Scientist: What is the target, and where is the site?

Colleague: It is a DUF4286 family protein from Flavobacteriales. The site is mostly helical, with an adjoining loop and strand. All structures and binding effects here are predicted; none are measured.

Scientist: The target sequence is: MISTMIIYNVTVSVDKSIVNDWLKWMRNDHVPEIISTKIFNKAQINRLITENDSGHTFAVSYSCKSMKDLHNYQVNYAPLLQQKHFKKFGDKAVAFRTIMEVIDIF

The starting 73-residue minibinder is: MKIEKYENFIKITLEDKDGNEYVLILYYFNGIYYELGAYYKDGDDIYKFYEYQTKDKKEVLKMLNEIIEEILK

Folding the sequences together gives this model.
């Protein structure tokens, strides 16, 4: 039986002028700090590939075991971590959040 | 009631008359839209019982106040 798995996905539209800085900070500082909470056991940064030439929208997916774990993150960690991101990049990196349950893996 | 105000969110921790603990978090993203989450704690477990997103500041503040009033009844 596959355990319930939740994907906390953050889609970020990043301004061309700061993409390299944003990726460096995400890799070296932000994602590691989120993983250090021990809520998420996996994180993945994907760049969206579209027919237009933006190339600057990313999906940052964090995996955890349950909605209770995600709620723990949302209460105890997310507010300050989201504030750090916003203080650093403001409206040049705009995030949209979705929560997904893994139904099947083939 | 404990109110923690930050540049981009407010976190409110409060108890009802029976001692049950609640956490309310209001995000305000540059005033473009607002996100409100309400959680109760059962030991180490945290359960969300309300969430709402809106572009209307007055609406989200009304909802926040209504939740606080209900908890403190």
């Amino acid at each position: 039986m596959i355990s319930t798995m939740i994907i906390y996905n953050v889609t970020v539209s990043v301004d061309k002028s700061i993409v390299n800085d944003w990726l460096k900070w995400m890799r070296n500082d932000h994602v590691p700090e989120i993983i250090s909470t021990k809520i998420f056991n996996k994180a993945q940064i994907n760049r969206l590939i579209t027919e237009n030439d933006s190339g600057h929208t990313f999906a940052v997916s964090y995996s955890c075991k349950s909605m209770k774990d995600l709620h723990n993150y949302q209460v105890n960690y997310a507010p300050l971590l989201q504030q750090k991101h916003f203080k650093k990049f403001g409206d040049k990196a705009v995030a949209f959040r979705t929560i997904m349950e893994v139904i099947d893996i083939f | 009631m404990k109110i923690e105000k930050y540049e981009n969110f407010i976190k409110i921790t409060l108890e009802d008359k029976d001692g049950n603990e609640y956490v309310l978090i209001l995000y305000y993203f540059n005033g473009i839209y607002y996100e409100l989450g309400a959680y109760y704690k059962d030991g180490d477990d945290i359960y969300k019982f309300y969430e709402y997103q809106t572009k209307d500041k007055k609406e989200v503040l009304k909802m926040l106040n209504e939740i606080i009033e209900e908890i403190l009844k």

Binder Lys11 hydrogen-bonds to the backbone of target Val75, while binder Tyr39 rests against His71, Gln74 and Val75, hydrogen-bonding to Gln74. Would Lys11Tyr+Tyr39Ile strengthen the grip?

Colleague: No, it weakens the predicted grip. No reliable binding pose emerges. Lost hydrogen bonds may be why, but the two mutations cannot be separated.

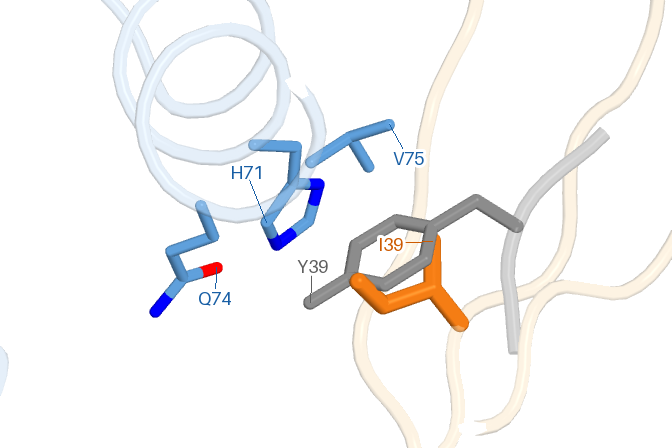
Tyr39Ile, with the old side chain gray, the new one orange, and target His71, Gln74 and Val75 blue. In every panel, a dashed line is a polar contact in that particular model; the text counts only contacts that most of the models share.

Scientist: Asn8, in a binder loop, touches target Phe86. Is Asn8Thr an upgrade?

Colleague: Yes, a large predicted upgrade, making it the incumbent that further mutations build on. Thr8 contacts target Phe86 and Gln83, forming backbone and side-chain hydrogen bonds with Gln83. Its branched shape and hydroxyl probably steady the loop against the helix.

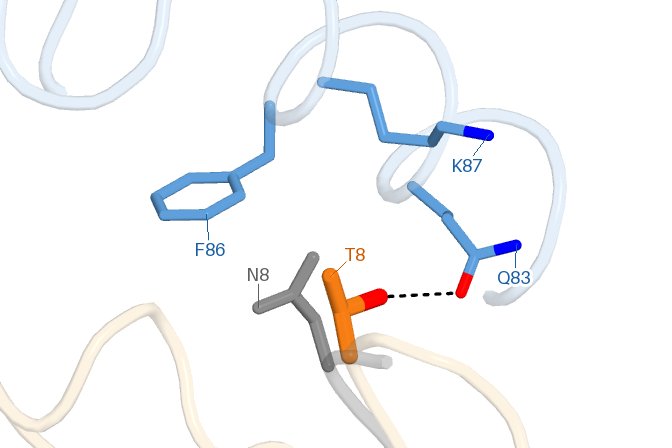
Asn8Thr beside target Gln83, Phe86 and Lys87.

Scientist: Glu69, on the binder's helix, has no stable target contact. How would Glu69Lys change the interaction?

Colleague: It isn't expected to change it, so the incumbent stays. Lysine also finds no partner.

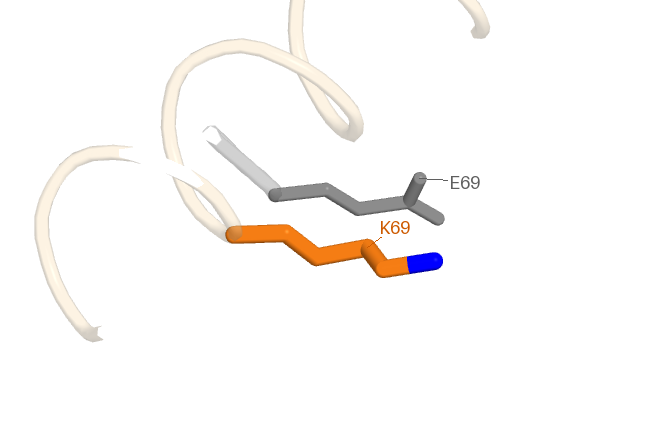
Glu69Lys, with no target residue nearby.

Scientist: Binder Tyr39, on the fourth strand, now lies against target Gln74 and Val75. Is the interaction likely to be reinforced by Tyr39His?

Colleague: No, it is predicted to be undermined. His39 keeps only Val75, although binder Tyr47 gains a hydrogen bond to target Lys68. The smaller ring probably covers this patch less well.

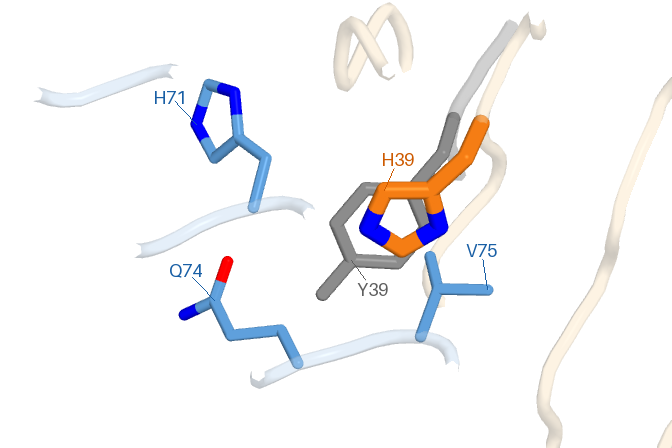
Tyr39His beside target His71, Gln74 and Val75.

Scientist: Does Ile10Lys+Asn30Pro+Gln53Lys+Met63Lys make a better or worse binder? Of these, only loop residue Asn30 touches the target, at Phe86.

Colleague: A better binder in the predictions, and the new incumbent. Pro30 lets go of Phe86, Lys53 grazes target Ala95 and Phe96, and the other new lysines make no lasting contact. Binder Ile32 gains target Asp91 and Val94, and binder Ile25 gains Val75, while binder Lys48 loses its hydrogen bond to Gln74. Proline may reposition the neighboring strand, but no single mutation can take the credit.

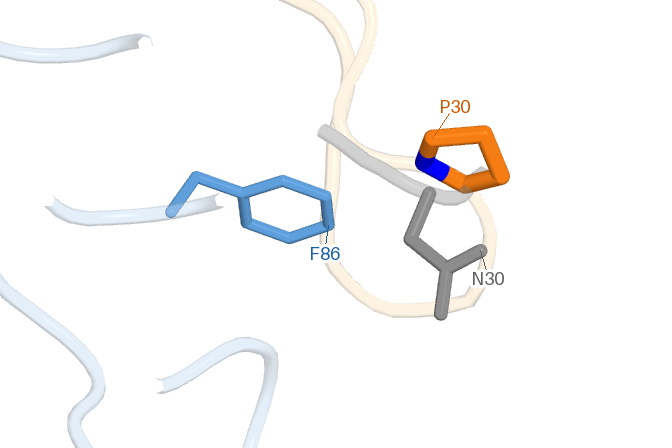
Asn30Pro beside target Phe86.

Scientist: Binder Ile32, on the fourth strand, touches target Phe86, Asp91 and Val94, while Glu69 remains unengaged. Would Ile32Val+Glu69Lys be a stronger or weaker candidate?

Colleague: Neither; it is modelled as equivalent and isn't kept. Val32 loses Phe86 but holds the other two, which apparently suffices. Lys69 adds no contact.

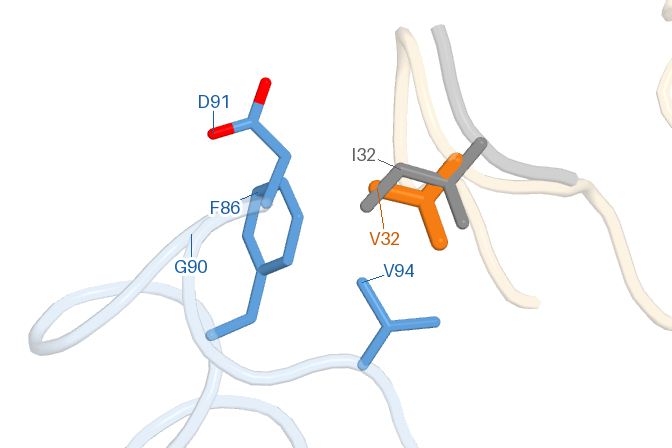
Ile32Val beside target Phe86, Asp91 and Val94.

Scientist: Would Ile32Val alone, at that same patch, strengthen the grip?

Colleague: No, predicted binding stays roughly where it was. Val32 again keeps target Asp91 and Val94, while both it and binder Thr8 lose Phe86. Isoleucine stays, though its extra carbon seems dispensable.

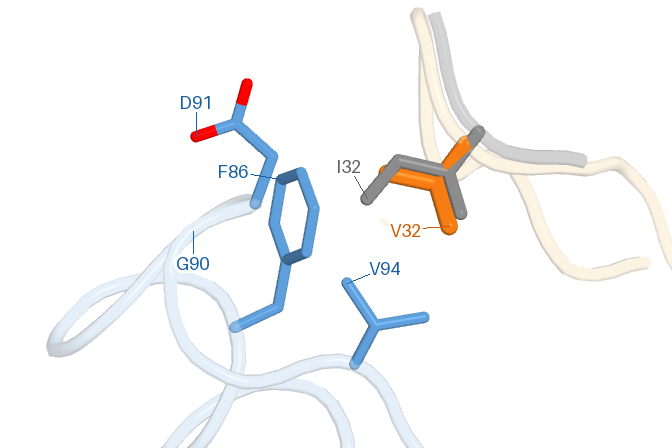
Ile32Val with target Phe86, Gly90, Asp91 and Val94.

Scientist: Binder Asp45, on the fifth strand, lies against target Lys68 in a salt bridge. Is Asp45Glu an upgrade?

Colleague: No, more of a predicted sidegrade, so Asp45 stays. Glu45 preserves the contact and the bridge, suggesting either length of acid can reach the flexible lysine.

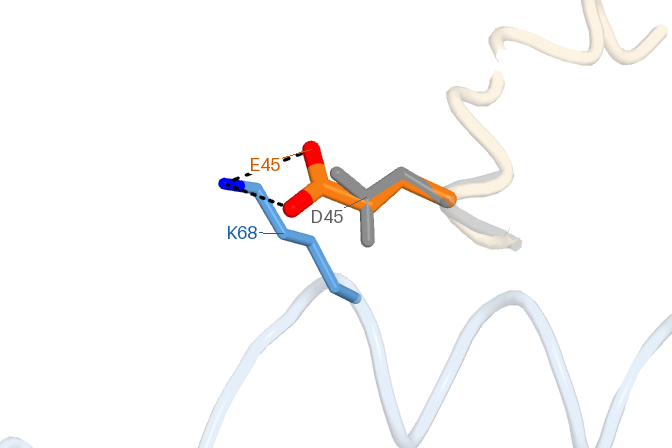
Asp45Glu beside target Lys68.

Scientist: How would Ile32Thr change the interaction, given isoleucine's contacts with target Phe86, Asp91 and Val94?

Colleague: By the predictions it likely wouldn't, and it isn't kept. Thr32 only brushes Asp91, and binder Tyr33 loses a hydrogen bond to target Arg97. The contacts don't explain why this costs so little.

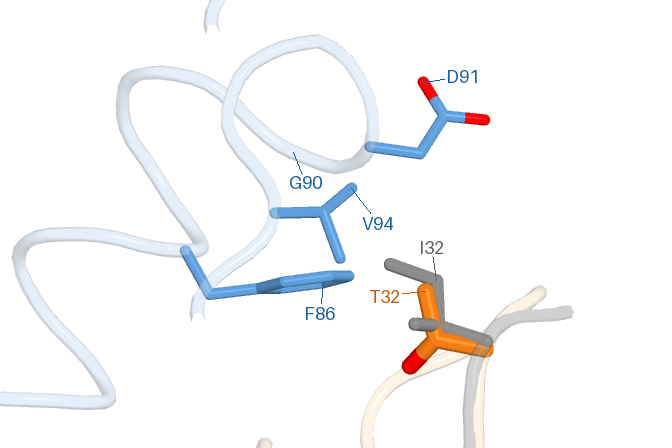
Ile32Thr beside target Phe86, Asp91 and Val94.

Scientist: Binder Phe29, on the third strand, leans on target Phe86. Is Phe29Lys likely to reinforce the interaction?

Colleague: No, the computed interaction is left as is, and Phe29 stays. Lys29 still touches Phe86, perhaps through its hydrocarbon stem. It also nears the like-charged target Arg97, whose hydrogen bond with binder Tyr33 disappears.

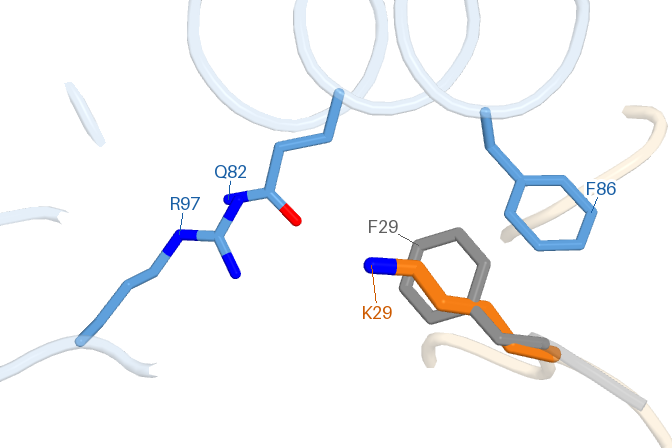
Phe29Lys beside target Gln82, Phe86 and Arg97.

Scientist: On the binder's strands, Phe9 covers target Pro79 and Leu80, and Lys11 bonds to Val75. Binder Ile46 and Lys48 contact His71, including through backbone hydrogen bonds, and Ile46 also touches Val75. Does Phe9Ile+Lys11Ile+Ile46Tyr+Lys48Leu make a better or worse binder?

Colleague: A far worse one, as modelled. It has no dependable placement, plausibly because several central contacts change at once.

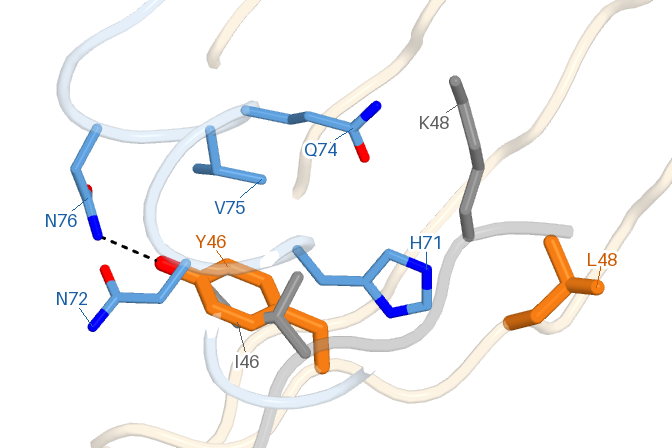
Ile46Tyr+Lys48Leu beside target His71, Asn72, Gln74 and Val75.

Scientist: Binder Glu7 and Thr8 hydrogen-bond to target Gln83, and Glu7 forms a salt bridge with Lys87. Binder Ile46 sits against His71 and Val75, and binder Tyr47 against Lys68. Would Glu7Tyr+Thr8Ser+Ile46Gln+Tyr47Ile be stronger or weaker?

Colleague: Much weaker, the predictions suggest. No convincing complex forms, perhaps because two separate anchoring regions are disturbed together.

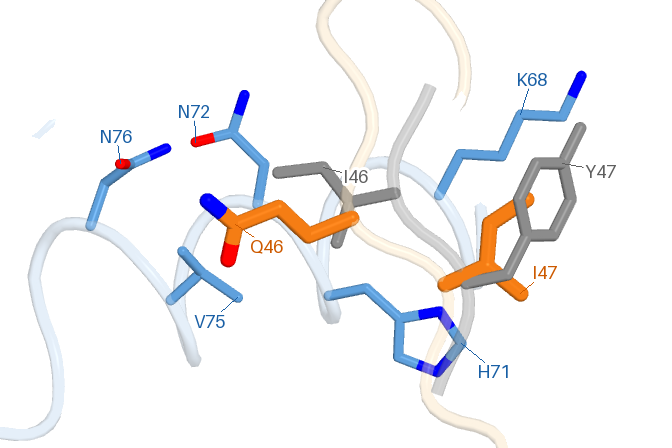
Ile46Gln+Tyr47Ile overlaid on the incumbent's pose, with target Lys68, His71 and Val75.

Scientist: Binder Ile32 meets target Phe86, Asp91 and Val94, and binder Ile46 meets His71 and Val75. Would Ile32Glu+Ile46Asp strengthen the grip?

Colleague: No, it greatly weakens the predicted grip, leaving the pose uncertain. Burying acids against nonpolar surfaces is costly, and Glu32 might repel target Asp91. Either mutation could be responsible.

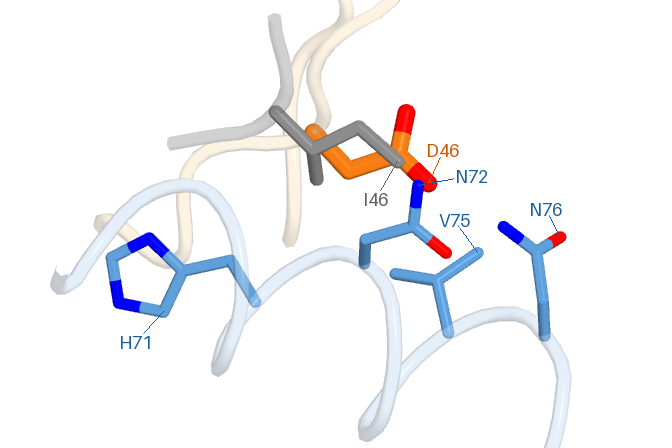
Ile46Asp overlaid on the incumbent's pose, with target His71, Asn72 and Val75.

Scientist: Binder Lys11, on the second strand, hydrogen-bonds to the target backbone at Val75. Is Lys11Leu an upgrade?

Colleague: No, a steep predicted downgrade, with no trustworthy pose. Leucine's side chain cannot donate a hydrogen bond, which suggests that lysine's bond helps locate the binder.

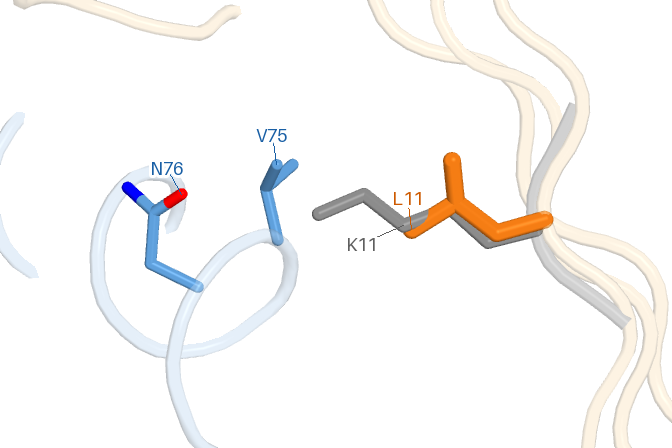
Lys11Leu overlaid on the incumbent's pose, with target Val75 and Asn76.

Scientist: In the binder's loop, Glu7 pairs with target Lys87 and makes a backbone hydrogen bond to Gln83. How would Glu7Gln change the interaction?

Colleague: It is expected to weaken it. Gln7 loses Lys87 and merely skims Gln83. Glutamine is similar in size but neutral, so the charge probably matters.

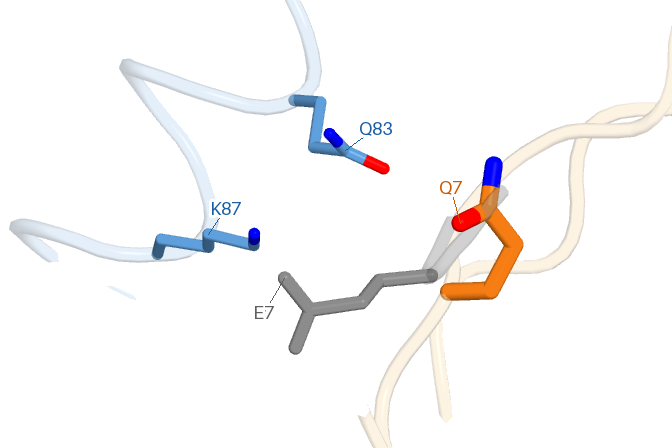
Glu7Gln beside target Gln83 and Lys87.

Scientist: Binder Phe9, on the second strand, covers target Pro79 and Leu80. Is Phe9Leu likely to reinforce the interaction?

Colleague: No, modelled binding is severely undermined, and no clear pose remains. Leucine is hydrophobic too, so this patch seems to need the broad, flat ring.

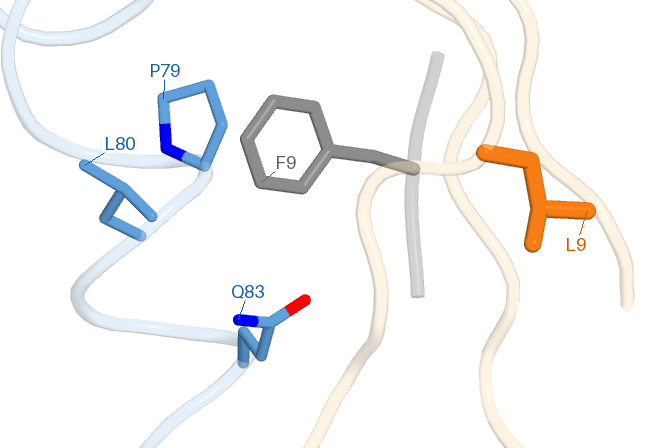
Phe9Leu overlaid on the incumbent's pose, with target Pro79, Leu80 and Gln83.

Scientist: Binder Thr8 engages target Gln83 and Phe86, binder Tyr27 touches Pro79 and Gln82, and binder Ile32 touches Phe86, Asp91 and Val94. Lys58, on the binder's helix, has no partner. Does Thr8Gly+Tyr27Phe+Ile32Lys+Lys58Glu make a better or worse binder?

Colleague: A much worse one, by prediction. Phe27 keeps the ring's contacts, but Gly8, Lys32 and Glu58 hold nothing, and binder Tyr33 loses its bond to target Arg97. Losing threonine is a plausible cause, though it isn't isolated here.

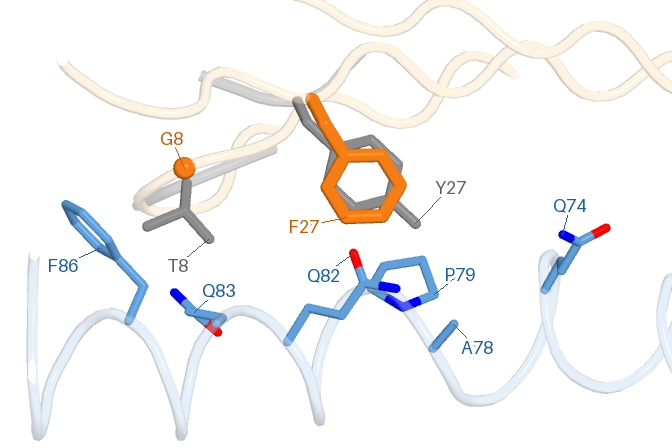
Thr8Gly+Tyr27Phe beside target Pro79, Gln82, Gln83 and Phe86.

Scientist: Binder strand residues Glu15 and Tyr28 make no lasting target contact. Would Glu15Lys+Tyr28Asp be a stronger or weaker candidate?

Colleague: Stronger, the predictions suggest, so it becomes the incumbent. Neither new residue engages the target. Binder Lys48 regains its hydrogen bond to target Gln74, while binder Tyr33 loses its bond to Arg97. These contacts don't clearly explain the gain.

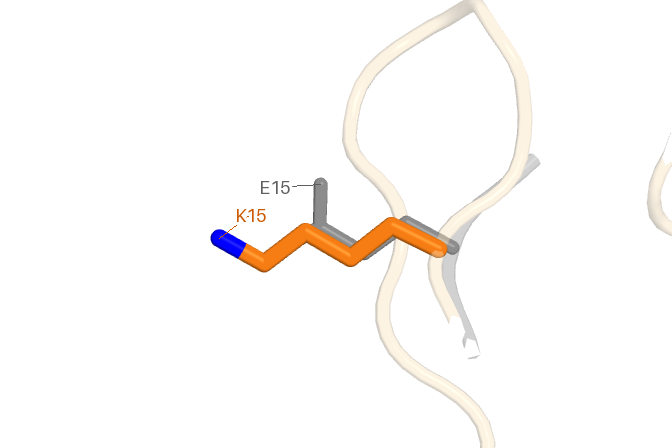
Glu15Lys, with no target residue nearby.

Scientist: Which design comes out best overall?

Colleague: That one, with predicted binding far better than the start's. It carries Asn8Thr+Ile10Lys+Glu15Lys+Tyr28Asp+Asn30Pro+Gln53Lys+Met63Lys.

Its sequence is: MKIEKYETFKKITLKDKDGNEYVLILYDFPGIYYELGAYYKDGDDIYKFYEYKTKDKKEVLKKLNEIIEEILK

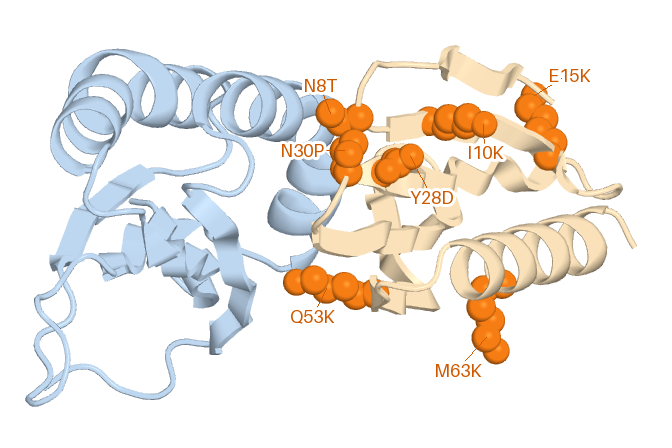
The final complex, with the target pale blue, the binder pale orange, and side chains that differ from the start as orange spheres.

Scientist: So what does this target want from a binder?

Colleague: The predictions favor nonpolar cover along its helical face, with well-placed polar anchors. Single mutations support an acid at binder position 7 for target Lys87, threonine at 8 for Gln83, phenylalanine at 9 for Pro79 and Leu80, lysine at 11 for the Val75 backbone, and tyrosine at 39 for Gln74 and Val75. Binder Ile46, against His71 and Val75, also looks worth keeping, though it changes only in combinations.

The binder's edges are more forgiving: 45 accepts either acid, 29 accepts lysine, and 32 accepts valine or threonine. The predictions argue against shrinking the side chains at 9 and 39, neutralizing 7 or making 11 hydrophobic, and, less certainly, against glycine at 8 or charges at 32 and 46.